Minibinder design against the sulfur carrier protein ThiS

The starting design was a helical minibinder of 89 residues, modelled against the sulfur carrier protein ThiS from Erythrobacteraceae. All structures and binding effects described here were computed, and none was measured.

Target sequence: MSETKTITLNGEPRQTAAATIADLVRELELAPQKVAVERNGEIVPRSTLEEAALASGDMLEIVHFVGAGITRVRLPTRGPSPGAPSPRG

Starting binder sequence: SNIYFAHAAAFLAFLRKVRDLRVFRLGLYLFKLFIEDNAPEFKKDPKRLREVLYETLDIIDEFEKENGIKDPKLDKFREEFLEIIKENQ

Folding the sequences together gives this model.
């Protein structure tokens, strides 16, 4: 039953075939137990992520805990690799 | 050394810097999940846990004051953190 949907993720449009929010989180290579999700202005309880069906037009905000703090998940449009900002110090 | 309290301090430092209400609510939710997921470790020092949670309440008050807002969802977080404080006397 998973069909391609268009959602807004952290303010940017994204297409996904994920059936649930948990599936989307895994598609983003994030752990569902380490994220918090707001959908259409409402926090989605973590216990419901596996059952929370995605629909086209959903507006999602996702934040991610990375050990020593919280990072807002940002997935801008994928562009070509720019010439290296290489931190090769 | 209790790494969970060090992580909690990092969470609170992040929350003090957040300016966006949606990100702030998500950060509070993720912080609550972090406390709950690691409850046995936090309960080893319930006095310090209560101090962390009281600081969390101060951060919520400061956010609303600095942004000139009153948010019912933040009131719900206050109630939840107060309940954890009461359970860990």
């Amino acid at each position: 039953m998973s069909e391609t949907k268009t959602i807004t993720l952290n303010g940017e449009p994204r297409q996904t075939a994920a059936a649930t929010i948990a599936d989307l989180v895994r598609e983003l290579e994030l752990a569902p137990q380490k994220v918090a999700v707001e959908r259409n202005g409402e926090i989605v309880p973590r216990s419901t992520l596996e059952e929370a069906a995605l629909a086209s037009g959903d507006m999602l905000e996702i934040v991610h805990f990375v050990g020593a703090g919280i990072t807002r998940v940002r997935l801008p449009t994928r562009g070509p690799s720019p010439g290296a900002p290489s931190p090769r110090g | 050394s209790n790494i969970y309290f060090a992580h909690a301090a990092a969470f609170l430092a992040f929350l003090r810097k957040v300016r966006d209400l949606r990100v702030f609510r998500l950060g509070l939710y993720l912080f609550k999940l972090f406390i709950e997921d690691n409850a046995p470790e936090f309960k080893k020092d319930p006095k310090r846990l209560r101090e962390v949670l009281y600081e969390t309440l101060d951060i919520i008050d400061e956010f609303e004051k600095e942004n000139g807002i009153k948010d019912p969802k933040l009131d719900k977080f206050r109630e939840e953190f107060l309940e954890i404080i009461k359970e860990n006397q």

The binder lay with its second helix across the target's strands. From that helix, L26 rested on target A36, V37, E38, E61 and V63, and L30 on target V35, A36, H64, F65 and I70, with Y29 and L33 alongside. Salt bridges closed each end, joining binder R22 to target E38 and binder D37 to target R46. On one flank, F11 and F14 of the first helix covered target I70, and F11 also reached F65. On the other, K73 and F77 of the fourth helix met the target loop from G41 to I43. Each round mutated the binder and compared the result with the reference, meaning the best design up to that point.

Round 1. The predicted effect of Y29→M on binding, judged against the reference, was a large reduction. The tyrosine, in the second helix, had lain against target A36, I43 and P45 and made a hydrogen bond to the backbone of target R46. With methionine, the binder could not be placed reliably. A flexible chain with neither ring nor hydroxyl was probably a poor substitute for a residue that both filled space and fixed a polar contact.

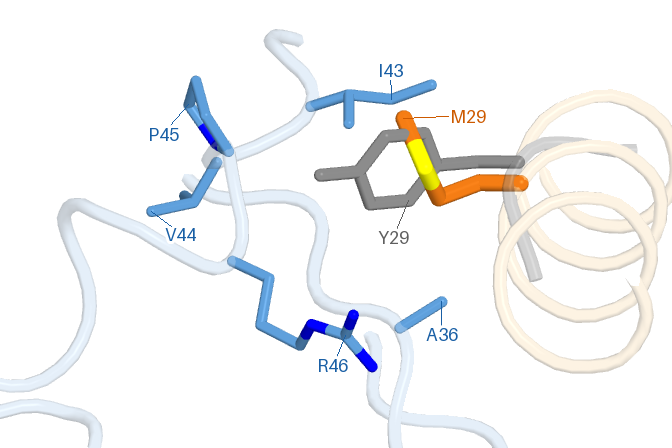
Y29→M near target A36, I43, P45 and R46, with the old side chain in gray, the new one in orange and the target's residues in blue. The close-ups each come from a single predicted structure, whose polar contacts are dashed; the discussion ignores those that don't recur across predictions.

Round 2. Following V23→A, predicted binding to the target was reduced. The valine, early in the second helix, had only grazed target V63, and the alanine made an equally faint contact with target L75. Binder L30 also lost its contact with target V35. The larger side chain may have helped seat the helix, although its own contacts were too slight to explain the result.

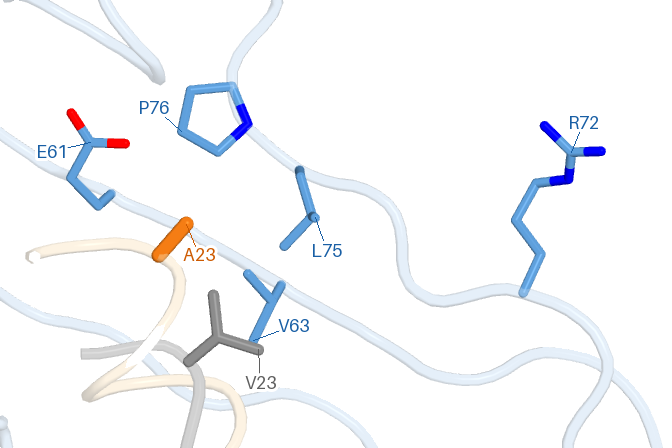
V23→A with target E61, V63 and L75 among the residues shown.

Round 3. Per the model, L26→I probably lowered affinity for the target. Isoleucine kept the leucine's contacts with target A36, E38, E61 and V63 but no longer reached V37. The two side chains are equally large and similarly hydrophobic, which pointed to shape as the cause. Isoleucine branches next to the backbone, and that probably fitted the strand surface less well.

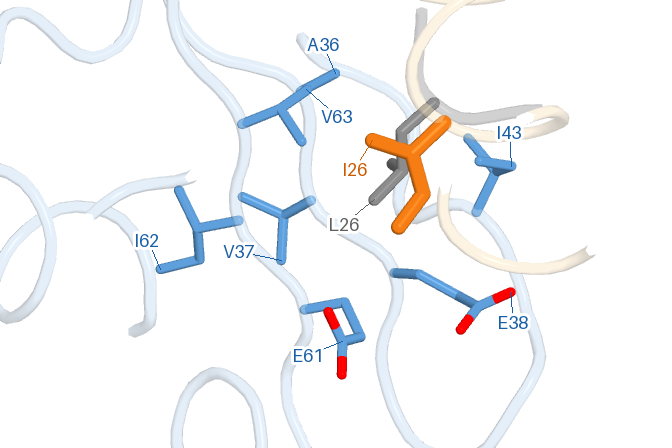
L26→I against target A36, V37, E38, E61 and V63.

Round 4. Introduced into the reference, L33→V produced a predicted loss in binding. Both side chains leaned on target R46, whose long aliphatic stem offers a surface for hydrophobic packing. Since that contact survived, the cause was not obvious. Valine's early branching, which is less favorable in a helix and changes how the side chain meets its neighbor, was a plausible reason.

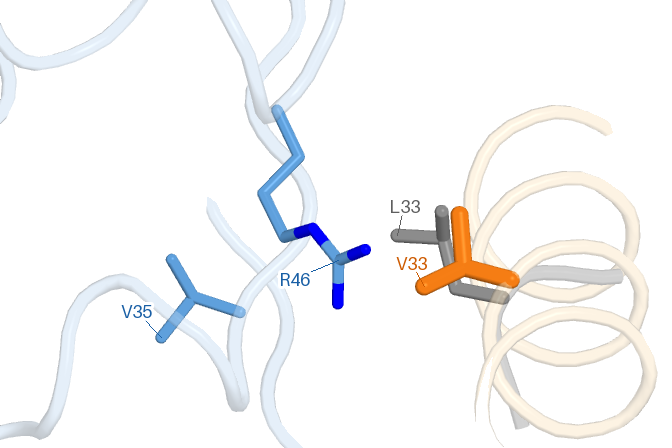
L33→V beside target V35 and R46.

Round 5. With L26→I/F77→M, predicted binding worsened. Isoleucine again missed target V37. In the fourth helix, the phenylalanine had rested on target I43, whereas the methionine found no lasting contact with the target. L26→I had been unfavorable alone, so the pair did not establish how much F77→M cost, only that it failed to make up the loss.

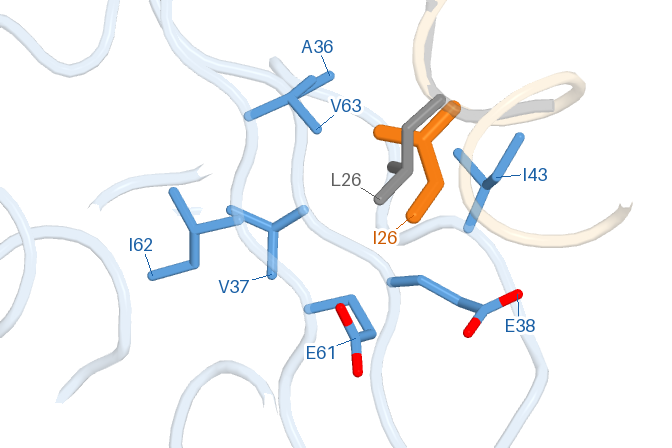
The L26→I mutation of the pair, with target A36, V37, E38, E61 and V63.

Round 6. The computed effect of L33→P on binding was a severe reduction. The leucine had packed against target R46, and the proline variant gave no dependable pose from which to read new contacts. Proline lacks the backbone NH that a helix needs for hydrogen bonding, so it probably distorted the helix carrying most of the interface.

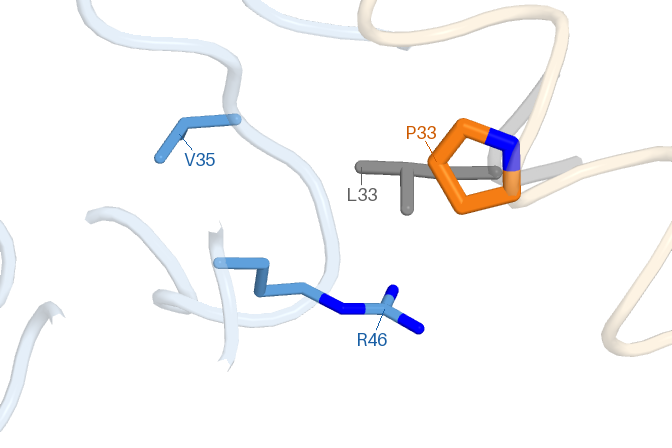
L33→P laid onto the earlier design's pose, next to target V35 and R46.

Round 7. After Y29→D, modelled binding fell sharply, and again no trustworthy pose emerged. Aspartate is too short to reproduce the ring's coverage of target A36, I43 and P45 or its reach to the R46 backbone, and it brings a charge to a largely nonpolar patch. With both a hydrophobic and an acidic replacement faring badly, the site appeared to need the particular shape and hydrogen bonding of tyrosine.

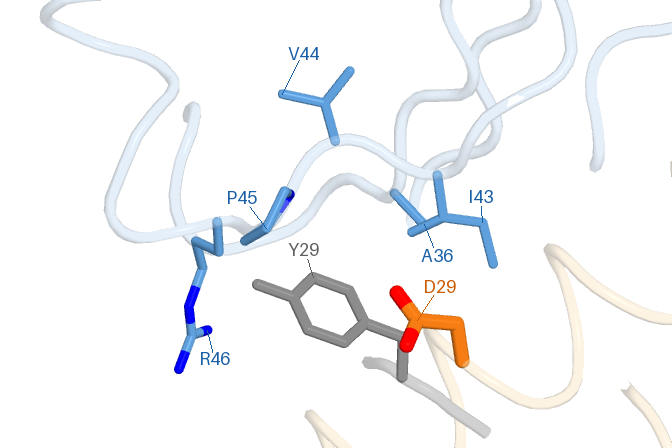
Y29→D among target A36, I43, P45 and R46.

Round 8. According to the model, G27→A probably boosted affinity for the target. Glycine and alanine alike only brushed target I70, so the contacts did not account for the gain. Position 27 lay within the second helix, and alanine favors helical structure much more than glycine does, so it may have steadied the segment presenting binder L26, Y29 and L30. G27→A was carried forward in the new reference.

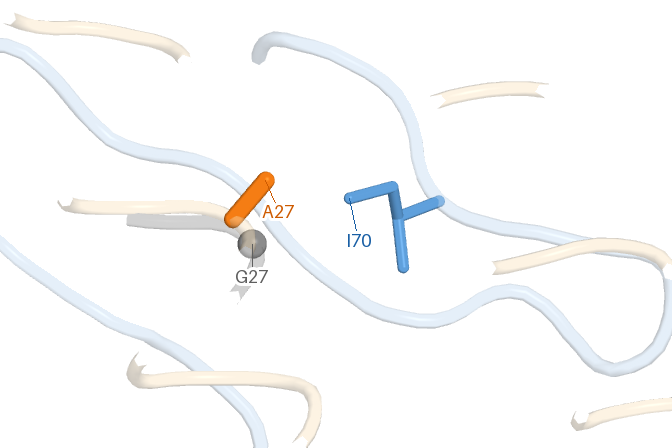
G27→A near target I70.

Round 9. Added to the reference, K73→Y gave a predicted gain in binding. The lysine, in the fourth helix, had formed a salt bridge with target E42. Tyrosine hydrogen-bonded to E42 instead, made another hydrogen bond to the backbone of target I43, and packed against that residue. Binder R25 also gained a hydrogen bond to the backbone of target G41. A ring with a polar tip seemed to suit this mixed acidic and hydrophobic loop better than a flexible charge did. The reference now carried G27→A/K73→Y.

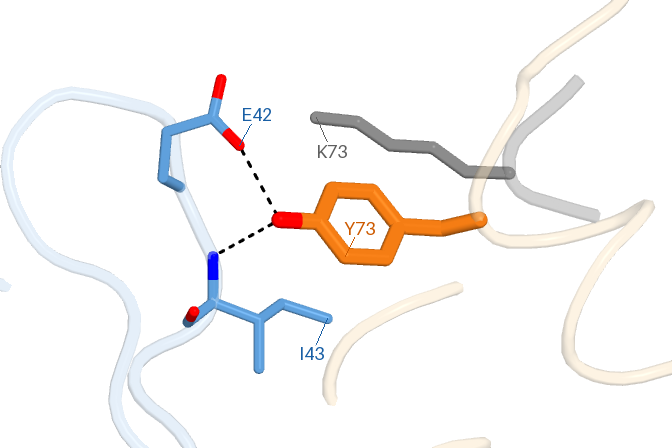
K73→Y at target E42 and I43, with the old binder laid onto the new pose.

Round 10. For L33→I, the prediction was that binding worsened. Isoleucine still lay against target R46, but contacts shifted elsewhere. Binder F11 and F14 picked up target I70 and binder V23 picked up target E61, while binder H7 left target G69 and F14 left target V73. Isoleucine matches leucine in size and shares valine's early branch, so branching explained rounds 4 and 10 together better than lost bulk did.

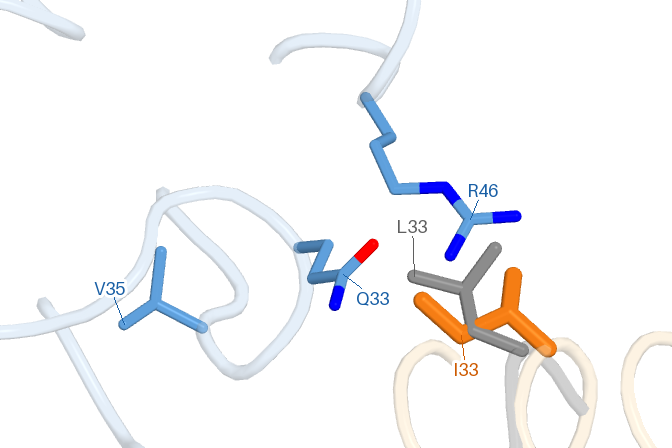
L33→I with target Q33, V35 and R46.

Round 11. Judged against the reference, the expected effect of F77→L on binding was a reduction. Like methionine in round 5, leucine did not maintain the phenylalanine's contact with target I43. The hydrogen bonds from binder Y73 to target E42 and from binder R25 to the target G41 backbone also disappeared, as did binder H7's contact with target G69. The ring probably supplied the reach needed to meet I43 and helped hold its neighbors against the loop.

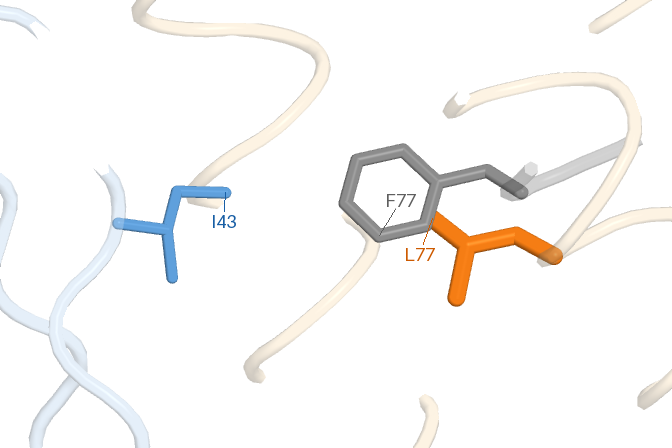
F77→L beside target I43.

Round 12. Following R22→E, computed binding was reduced. In the reference, this arginine at the start of the second helix formed salt bridges with target E38 and E61. Glutamate still packed against E38 but placed a negative charge close to both acids, probably turning attraction into repulsion. Binder F11, F14 and L30 gained contact with target I70, while H7 lost target G69 and F14 lost target V73.

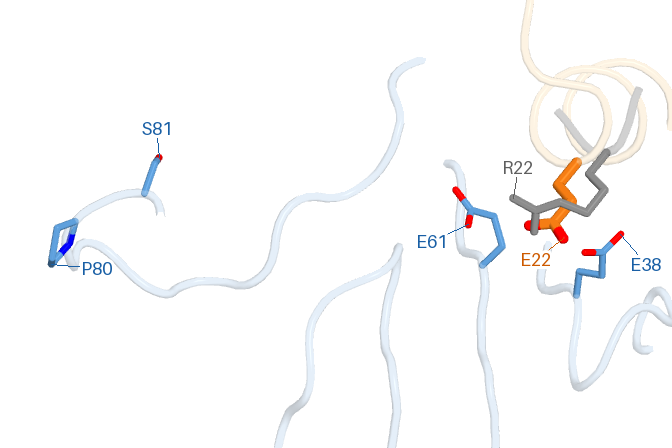
R22→E facing target E38 and E61.

Round 13. Per the model, R22→N probably weakened affinity too. Asparagine stayed in contact with target E38 but could form neither salt bridge, and binder H7 again lost target G69. Because a neutral side chain also fell short, repulsion was unlikely to be the whole explanation for round 12. The arginine's attraction to the acidic pair appeared valuable in itself.

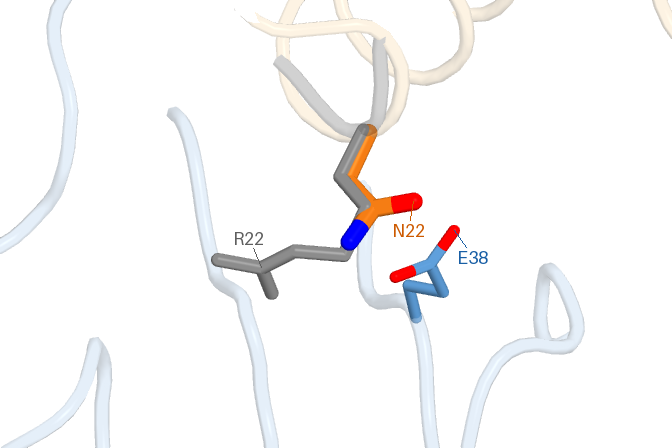
R22→N at target E38, with the old binder laid onto the new pose.

Round 14. Placed in the reference, R25→S produced a large loss in predicted binding. The arginine, one helical turn beyond R22, had made a salt bridge with target E38 and a hydrogen bond to the backbone of target G41. Serine made neither and scarcely reached target I43, and a new contact between binder F11 and target I70 did not compensate. Arginine's length and positive charge probably let it tie the strand and the adjoining loop to the binder at once.

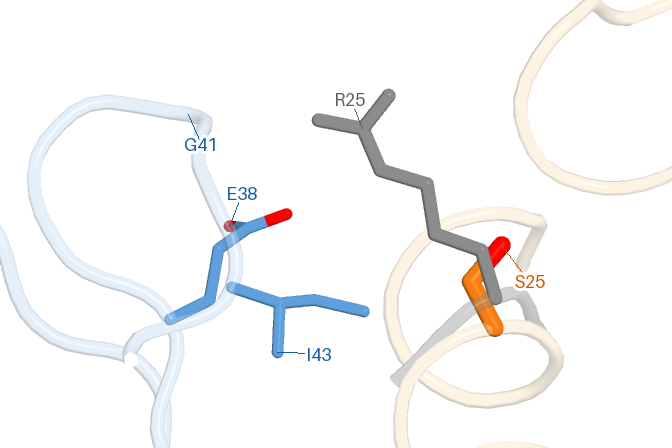
R25→S near target E38, G41 and I43.

Round 15. With A27→I, predicted binding held at about the same level. The alanine had no persistent target contact in this reference, whereas isoleucine packed against target V63 and I70. Binder F11 and F14 gained target I70, while H7 lost target G69 and F14 lost target V73. There was room for a larger side chain, but its added packing may have been offset by those shifts or by its weaker preference for a helix. The reference kept alanine.

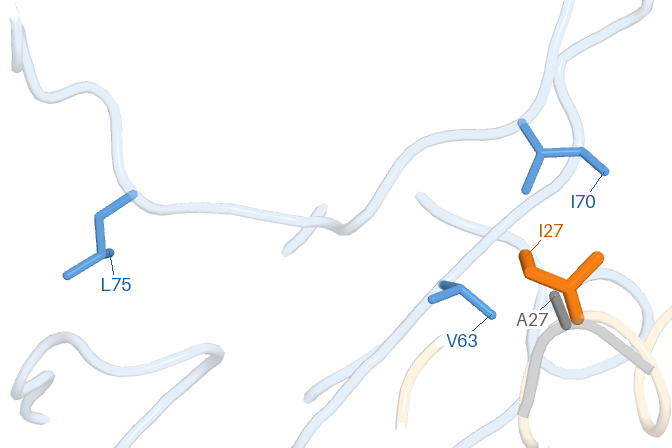
A27→I with target V63, I70 and L75.

Round 16. The predicted effect of H7→N/P46→L on binding was an improvement. In the first helix, the histidine had packed against target A68 and G69 and hydrogen-bonded to the G69 backbone, whereas asparagine lay against target F65. Binder F14 also moved from target V73 to I70. Binder position 46, in the third helix, had no sustained target contact as either proline or leucine, so any benefit there would have been indirect, perhaps through a more stable helix. Neither mutation was tried alone, so the credit could not be divided. Both were carried forward.

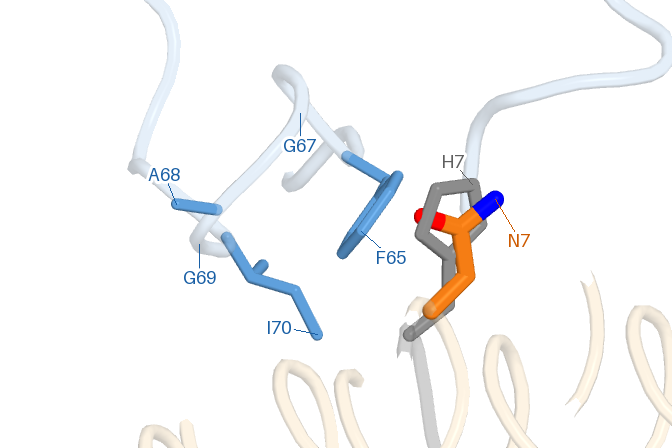
The H7→N mutation of the pair, with target F65, A68, G69 and I70.

The best design overall carried H7→N/G27→A/P46→L/K73→Y. Its predicted binding was far better than that of the starting design, and its interface was modelled with confidence.

Final binder sequence: SNIYFANAAAFLAFLRKVRDLRVFRLALYLFKLFIEDNAPEFKKDLKRLREVLYETLDIIDEFEKENGIKDPYLDKFREEFLEIIKENQ

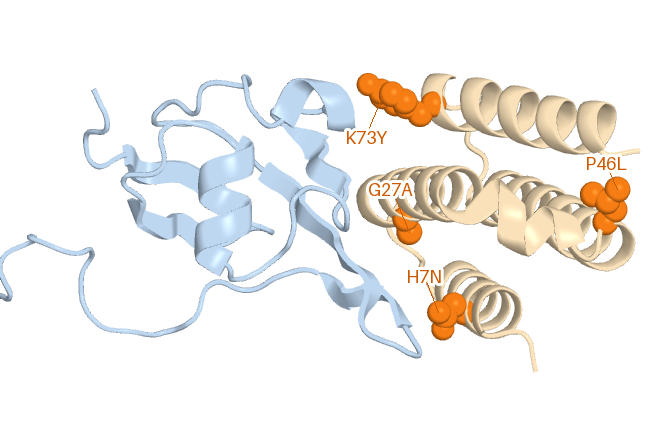
The whole final complex, with the target in pale blue, the binder in pale orange and the side chains that differ from the start as orange spheres.

For this target, the predictions favored an intact helix laid across the strands, with leucine at binder position 26 over target A36 to E38 and V63, tyrosine at 29 reaching the target R46 backbone, and leucine at 33 against R46 itself. They favored arginines at 22 and 25 facing the acidic surface around target E38. Beside target I43 they favored aromatic rings, tyrosine at 73 and phenylalanine at 77. Position 27 did better with alanine than glycine and tolerated isoleucine. Binder F11, F14 and L30 covered the hydrophobic patch at target F65 and I70, and binder D37 paired with target R46, though these four were never varied.

The changes to avoid, by the same predictions, were replacing Y29, shortening R25 and putting proline into the second helix, which cost the most. Also disfavored were early-branching side chains at 26 or 33, a neutral or acidic residue at 22, trimming V23 and removing the ring at 77.